The starting design was a 92-residue helical minibinder, modelled against a DUF3658 domain-containing protein from Clostridium, possibly a single domain of it.

Target sequence: MKTVEECYYDDLILEKVPIENRRIVRVVGEFIGMNKPCLREWFVIWRIKQLATMGLVEIENRCNDRYMLNNIRKIVKINYKKLSKY

Starting binder: SLQHMARVSKEMDELADLAWTLVFDVSGNREQIAAMGGKGGEAAKKKKQIKKDLKELKATIKRLEKVAGQNPVSQRSLMNIPKIKRFYKQLQ

Here is the predicted structure of the unmutated complex.
């Protein structure tokens, strides 16, 4: 019997997300190809969107028609974006 | 030149990213059509989208092959092409 929480894979997904922008489809493809053949791309996308809502990753919109062609990057805890303004 | 090779590498990456996205989108739409019994207006819309996406995937594969045939490209980029083509054949 499975007891895996829906967020179980979040840390593993975050390991594939770099500090600089990367295409979402790359994160999805590498995660699925390396970790769990039973997981579908829509599950990884669902968790990515939750990670964005939680403020752990940032999505850079570059393609309105295909979510996986947007970029993703890890948000640094000390808000380097705020500091770079100075 | 290094500038030319950087442009080739970037183009190969963008084409591969598009091709994989199309593979995933077609596969997902096929799954959704099956889940709804293959009938209805929503299924018809997804079938139309699949047809469009498969045409785009075919064109993207041709572009990948052309760029890879005209330029030295990484082994990783070269290995992607037969994988993508295998999925395209399965998805038709």
């Amino acid at each position: 019997m499975k007891t895996v929480e829906e967020c179980y894979y979040d840390d593993l997904i975050l390991e594939k997300v770099p500090i600089e922008n990367r295409r979402i489809v790359r994160v999805v493809g590498e995660f699925i190809g390396m970790n769990k053949p039973c997981l579908r791309e829509w599950f990884v996308i669902w968790r990515i969107k939750q990670l964005a809502t939680m403020g752990l990753v940032e999505i850079e919109n570059r393609c309105n028609d295909r979510y996986m062609l947007n970029n993703i990057r890890k948000i640094v805890k000390i808000n380097y974006k705020k500091l770079s303004k100075y | 030149s290094l500038q030319h090779m950087a442009r080739v590498s970037k183009e190969m990456d963008e084409l591969a990213d598009l091709a994989w996205t199309l593979v995933f989108d077609v596969s997902g739409n096929r799954e959704q059509i099956a889940a709804m019994g293959g009938k209805g207006g929503e299924a018809a819309k997804k079938k139309k989208q699949i047809k469009k996406d498969l045409k785009e995937l075919k064109a993207t594969i041709k572009r990948l092959e052309k760029v890879a045939g005209q330029n030295p490209v990484s082994q990783r980029s070269l290995m992607n092409i037969p994988k993508i083509k295998r999925f395209y054949k399965q998805l038709q």

The binder leaned mainly on helix 1. Its Phe24 lay against target Val25, Glu41 and Met68, and its Thr21 against target Arg66, Met68 and Leu69. Around them, acidic side chains formed salt bridges: Asp13 with target Arg26, Asp17 with target Arg23 and Arg26, and Glu31 with target Arg40. Binder Asp25, joined by Asp53 and Glu56 from helix 2, paired with target Arg66.

All structures and binding effects described here were computed, not measured. Each variant was made from the working design, the best binder up to that point, and all mutations were in the binder.

Relative to the starting design, T21Y+Q49K was predicted to bind about the same. Tyr21 kept threonine's contacts with target Arg66, Met68 and Leu69, so the site apparently had room for a ring. Lys49 in helix 2 lost glutamine's faint contact with target Arg66, and binder Asp25 and Asp53 no longer bridged to that arginine. Neither mutation was kept.

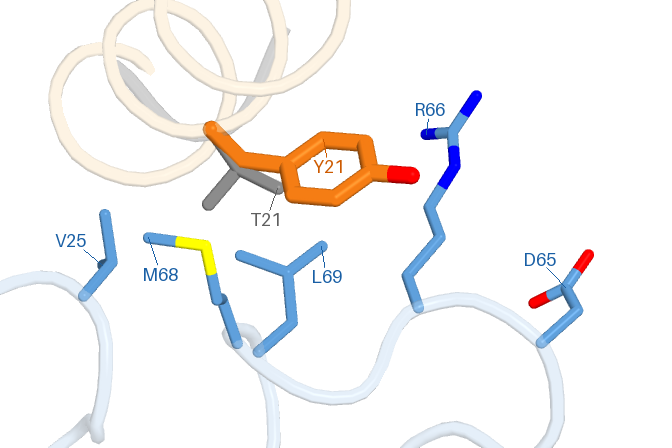
T21Y beside target Arg66, Met68 and Leu69, with the old side chain in gray, the new one in orange and target residues in blue. In every panel, a dashed line is a polar contact in that particular model; some don't hold up in repeat predictions, and the text doesn't count them.

After T21E+G28E, the predicted affinity was far lower, and the binder could not be placed reliably. Thr21 had rested partly on nonpolar target Met68 and Leu69, while Gly28 had grazed target Arg40 and Glu41. Burying a carboxylate at the first site, or bringing one near a target glutamate at the second, could explain the loss.

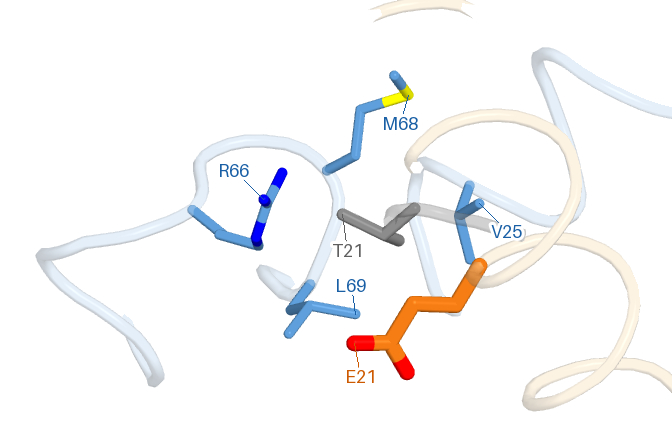
T21E with target Val25, Arg66, Met68 and Leu69.

In silico, L18Q+F24W lowered affinity for the target. Gln18, like leucine, only brushed target Leu69. Trp24 retained phenylalanine's partners and also reached target Val28 and Gly29, so lost contacts did not explain the result. Touching more of the target is no guarantee of a better fit.

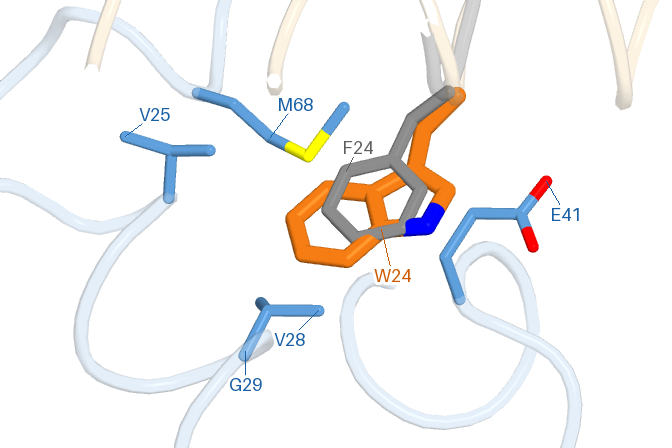
F24W among target Val25, Val28, Gly29, Glu41 and Met68.

Binding was computed for D17E+F24V, which hurt it badly. Glu17, one methylene longer than aspartate, preserved the salt bridges to target Arg23 and Arg26. Val24 still met target Glu41 and Met68 but fell short of Val25. The small, branched side chain may have left the ring's space underfilled, although Glu17 could have shared the blame.

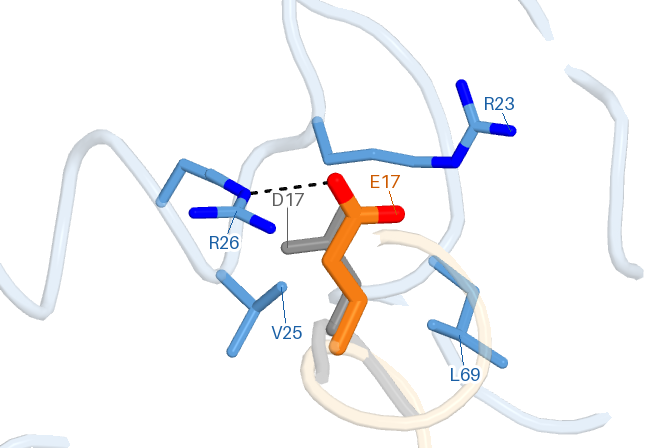
D17E beside target Arg23, Val25, Arg26 and Leu69.

With F24Y+E31K, the binder ranked alongside the working design in predicted binding. Tyr24 occupied the same patch of target Val25, Glu41 and Met68, consistent with a similar ring doing a similar job. Lys31 gave up the salt bridge to target Arg40 and merely skimmed Trp42, yet the pair showed no net cost. The working design stayed unchanged.

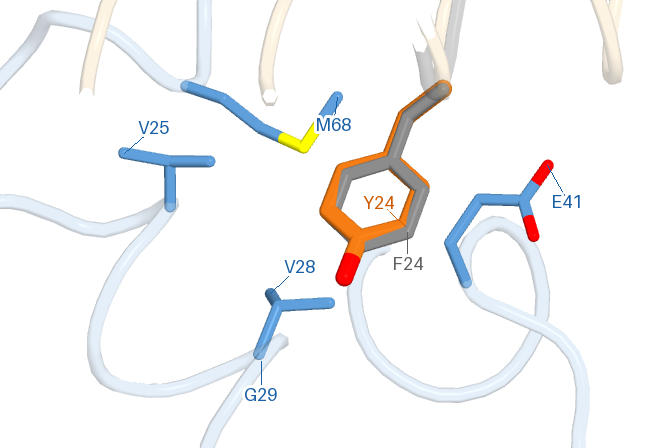
F24Y with target Val25, Glu41 and Met68.

Following E14V+D17S, the modelled complex was about as stable as before. Position 14 remained at the fringe of target Arg23. Ser17 still touched that arginine but lost aspartate's salt bridges and its packing against target Val25 and Arg26, while binder Arg76 came near the like charge of target Arg22. The acid at 17 therefore seemed dispensable, though the variant was not adopted.

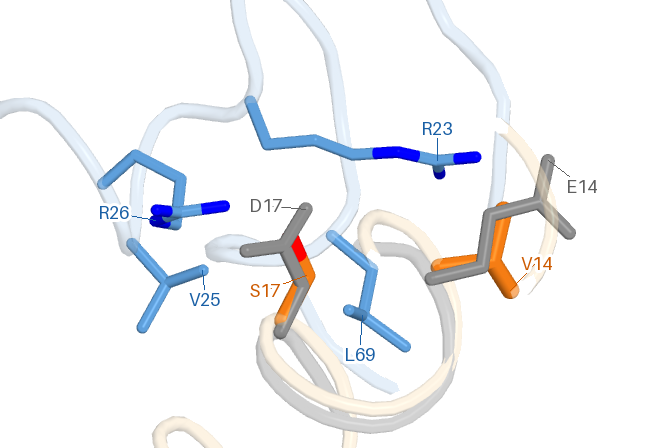
E14V and D17S near target Arg23, Val25 and Arg26.

Compared with the working design, F24V+D25E was expected to bind worse. Binder Glu25 maintained the salt bridge to target Arg66, whereas Val24 again lost touch with target Val25. The same lost contact had now accompanied different companion mutations, which cast suspicion on the valine.

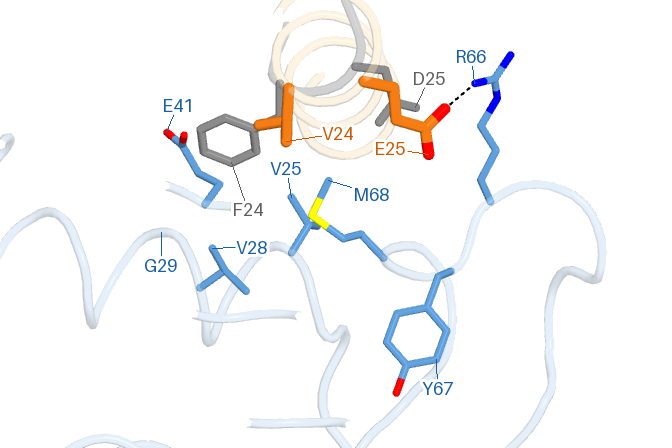
F24V and D25E facing target Val25, Glu41, Arg66 and Met68.

After D13L+E56D, the computed affinity was essentially the same. Leu13 traded a salt bridge with target Arg26 for a glancing contact, and the shorter Asp56 no longer held target Arg66. Exposed salt bridges compete with water and often contribute little, which may have applied here. The variant was set aside.

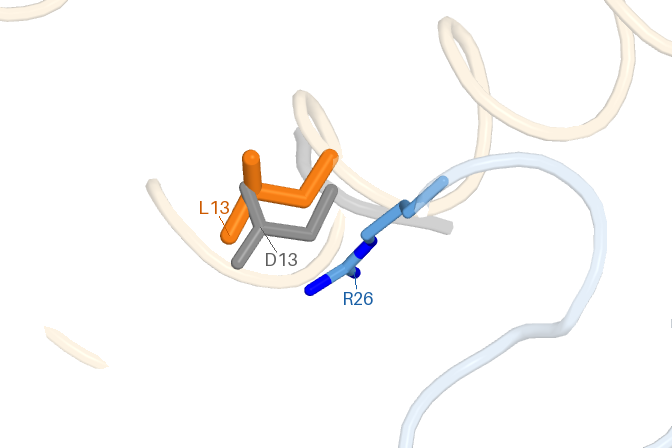
D13L next to target Arg26.

In silico, W20Y+E56D raised affinity for the target. Tyr20, like tryptophan, made only slight contact with target Val25, and Asp56 again let go of target Arg66. Elsewhere, binder Glu14 gained a salt bridge to target Arg62. Since E56D had just been part of a neutral pair, the smaller ring at 20 was the likelier contributor, but its own contacts did not show why. Both mutations entered the working design.

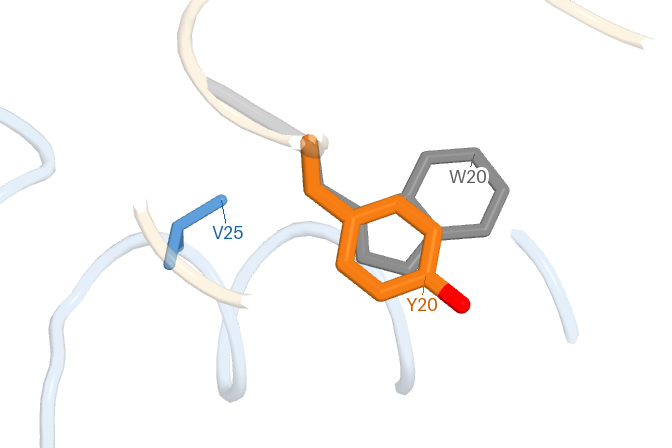
W20Y next to target Val25.

Binding was modelled for G28R+E31D, which helped it. Asp31 kept the salt bridge to target Arg40 but lacked a hydrogen bond that Glu31 had by then made to target Trp42. Arg28 sat near target Arg66, hardly a favorable pairing in itself. However, the binder shifted: Tyr20 settled against target Arg26 and Gly29, and binder Asp13 against target Arg26. This packing may have outweighed the salt bridges lost from binder Glu14 to target Arg23 and Arg62, and from binder Asp17 to target Arg23. Both mutations were carried forward.

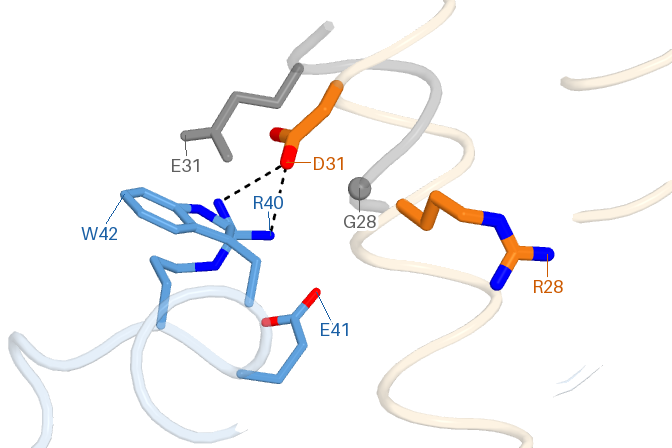
G28R and E31D with target Arg40, Glu41 and Trp42.

Owing to F24E+N80S, the predicted complex weakened greatly, and no dependable binding arrangement emerged. In the working design, Phe24 now nestled among target Val25, Val28, Gly29, Ile32, Glu41 and Met68. A carboxylate would presumably suit neither the nonpolar residues nor the acid there. Ser80 also replaced a helix 3 asparagine that had hydrogen-bonded to target Glu30.

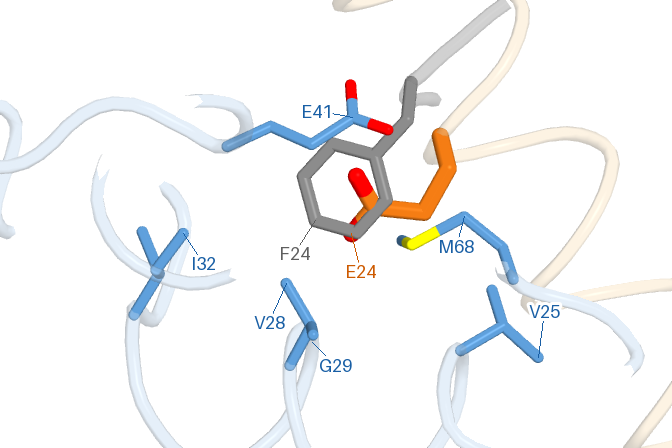
F24E among target Val25, Val28, Ile32, Glu41 and Met68.

Relative to the working design, D17V+R28G+D56E+K83F was predicted to bind better. Val17 gave up the salt bridge to target Arg26 and lay against Arg23 and Val25. On helix 3, Phe83 kept lysine's contacts with target Gly33 and Met34 and added Glu30, plausibly because a flat ring can cover the backbone that glycine leaves exposed. Restoring Gly28 removed the positive charge near target Arg66, while the restored Glu56 made no lasting contact. No single mutation could be credited, and all four passed into the working design.

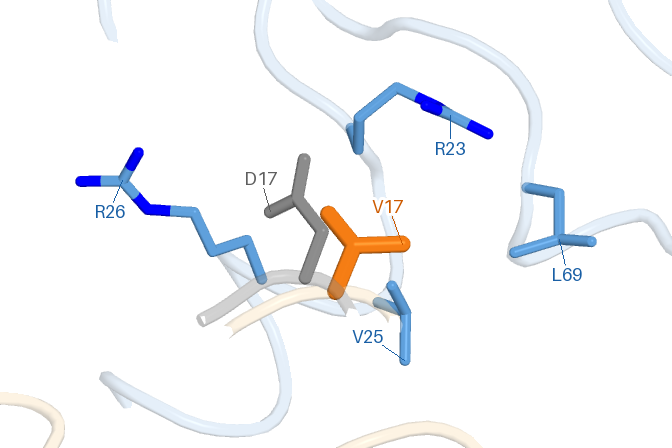
D17V beside target Arg23, Val25, Arg26 and Leu69.

After F24V+N80H, the expected affinity was much lower. Val24 touched only target Glu41 and Met68, abandoning Val25, Val28, Gly29 and Ile32. His80 rested on target Arg26 and Glu30 without asparagine's hydrogen bond. New polar contacts, including a salt bridge from binder Arg76 to target Glu30, apparently could not make up for the losses.

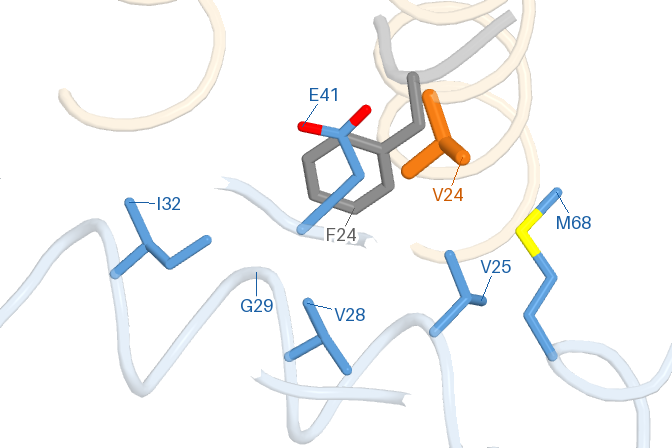
F24V with target Val25, Val28, Gly29, Ile32, Glu41 and Met68.

In silico, R76N+F83H left affinity about where it was. Asn76 removed a positive charge beside target Arg22, but also most of the packing there. His83 still covered target Gly33 and Met34, though no longer Glu30. These effects may have been small or may have cancelled, and neither mutation was retained.

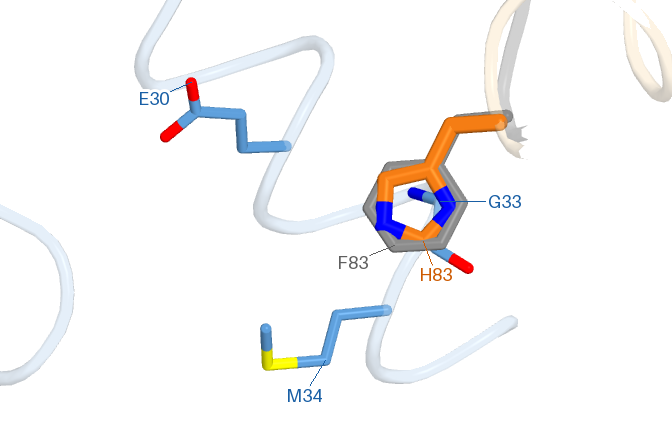
F83H beside target Glu30, Gly33 and Met34.

Binding was computed for D13P+F24I, which hurt it. Ile24, like valine, reached only target Glu41 and Met68, suggesting that being hydrophobic could not replace the ring's shape. Pro13 lost the salt bridge to target Arg26, and binder Ala16 lost its packing on that residue. Proline also lacks a backbone amide hydrogen and may have disturbed helix 1.

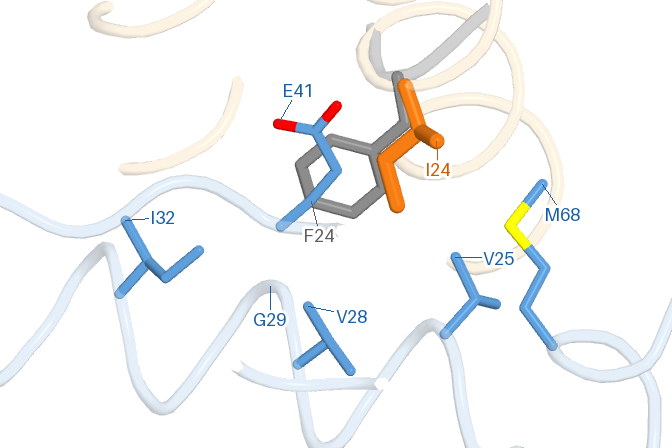
F24I among target Val25, Val28, Ile32, Glu41 and Met68.

With V17D+S27Y, the binder was predicted to rank level with the working design. Asp17 recovered its salt bridge to target Arg26, and Tyr27 leaned on target Arg40, which serine had scarcely reached. Perhaps offsetting this, binder Glu14, Ala16 and Tyr20 lost contacts with target Arg23, Arg26 and Glu30, respectively. The working design stood.

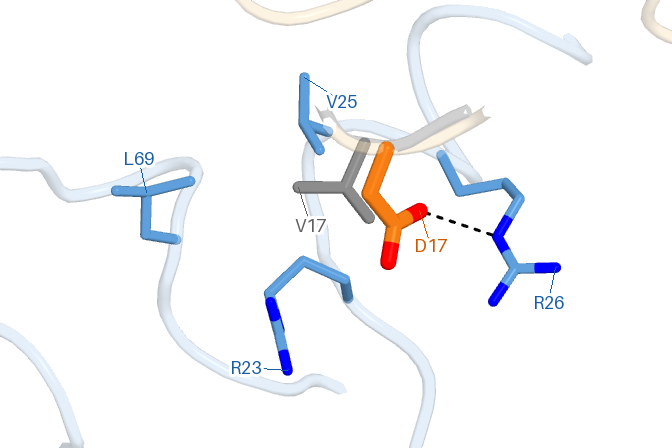
V17D near target Arg23, Val25 and Arg26.

Following V17D+F83W, the modelled complex held about as well as before. Trp83 covered the same target Glu30, Gly33 and Met34 as phenylalanine. Asp17 again paired with target Arg26, while binder Glu14 lost its bridge to target Arg23 and binder Thr21 its contact with target Met68. Positions 17 and 83 both seemed to accept alternatives, but these were not taken up.

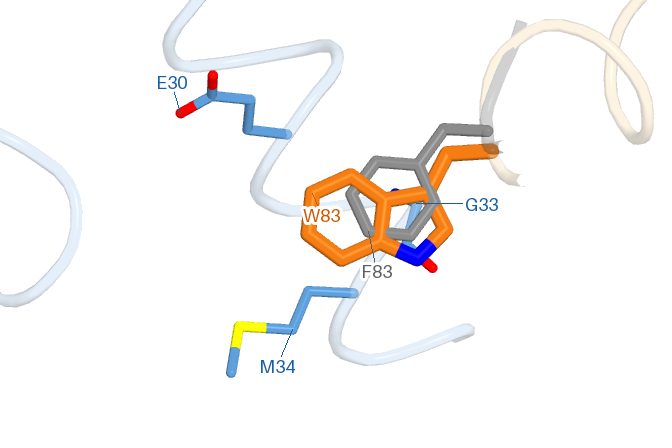
F83W beside target Glu30, Gly33 and Met34.

Against the working design, F24K+D31Q was expected to bind far worse, and its position on the target was uncertain. Lys24 put a charge where the ring had met a largely nonpolar surface, and Gln31 removed the charge that had paired with target Arg40. Together with the Glu24 variant, this suggested that position 24 tolerated neither sign of charge.

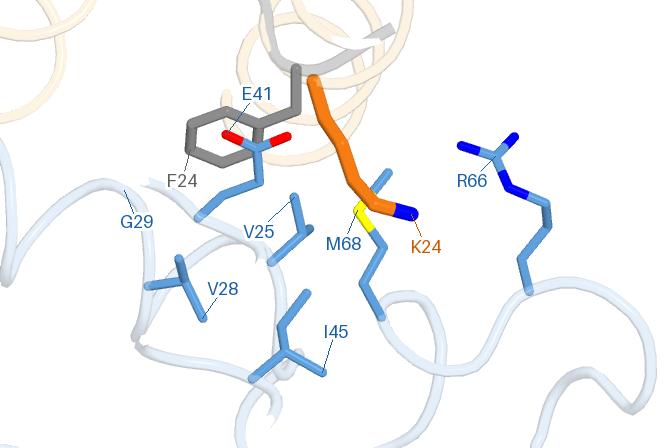
F24K, with the variant laid onto the earlier design's pose, near target Val25, Val28, Glu41 and Met68.

After E14L+G28I, the computed affinity was far lower. Leu14 lost the salt bridge to target Arg23, and neither new side chain engaged the target consistently. The binder shifted, taking Ala16 off target Arg26 and its Thr21 off target Met68. Branching near the backbone at 28 may have disturbed the fit, but bulk alone was a poor explanation, since arginine there had been part of an improvement.

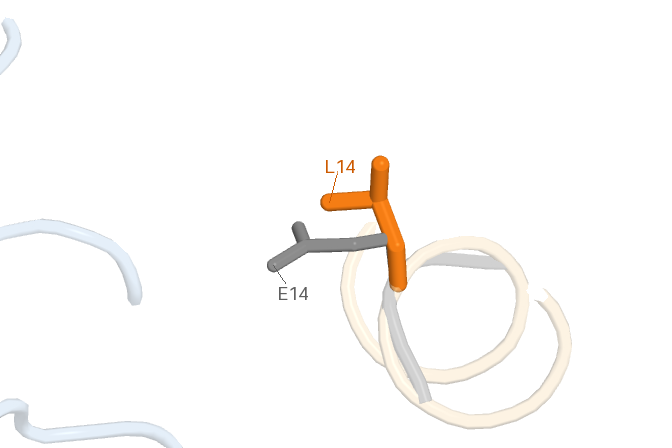
E14L, with the old binder laid onto the new pose and no target residue close enough to draw.

The best design overall was the one produced by D17V+R28G+D56E+K83F. It differed from the start by D17V+W20Y+E31D+K83F, had a confidently modelled interface, and was predicted to bind far better.

Final binder: SLQHMARVSKEMDELAVLAYTLVFDVSGNRDQIAAMGGKGGEAAKKKKQIKKDLKELKATIKRLEKVAGQNPVSQRSLMNIPFIKRFYKQLQ

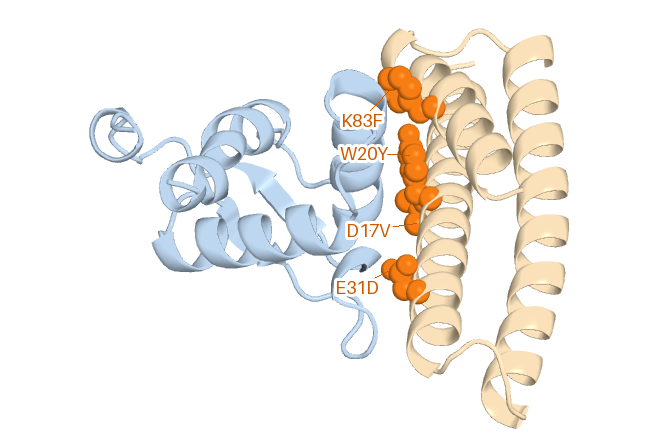
The whole final complex, with the target in pale blue, the binder in pale orange and side chains that differ from the start as orange spheres.

Above all, the predictions favored a phenylalanine-sized ring at binder position 24, lying on target Val25, Val28, Gly29, Ile32 and Glu41. Tyrosine appeared acceptable there, whereas every variant with tryptophan, valine, isoleucine or a charge fared worse, albeit always alongside another mutation. In the favored design, Ala16, Val17, Tyr20 and Thr21 extended the packing along helix 1. Helix 3 added Met79, Phe83 and Phe87 around target Ile32, Gly33 and Met34, with hydrogen bonds from binder Asn80 to target Glu30 and from binder Arg86 to the backbone of target Gly33. Several kinds of ring seemed to serve at 83.

Acids at binder positions 13, 14, 25 and 31 complemented target Arg26, Arg23, Arg66 and Arg40, respectively, though individual salt bridges often appeared expendable. The predictions argued for caution with proline at 13, glutamate at 21, and glutamate or isoleucine at 28, and most consistently for keeping the aromatic fit at 24.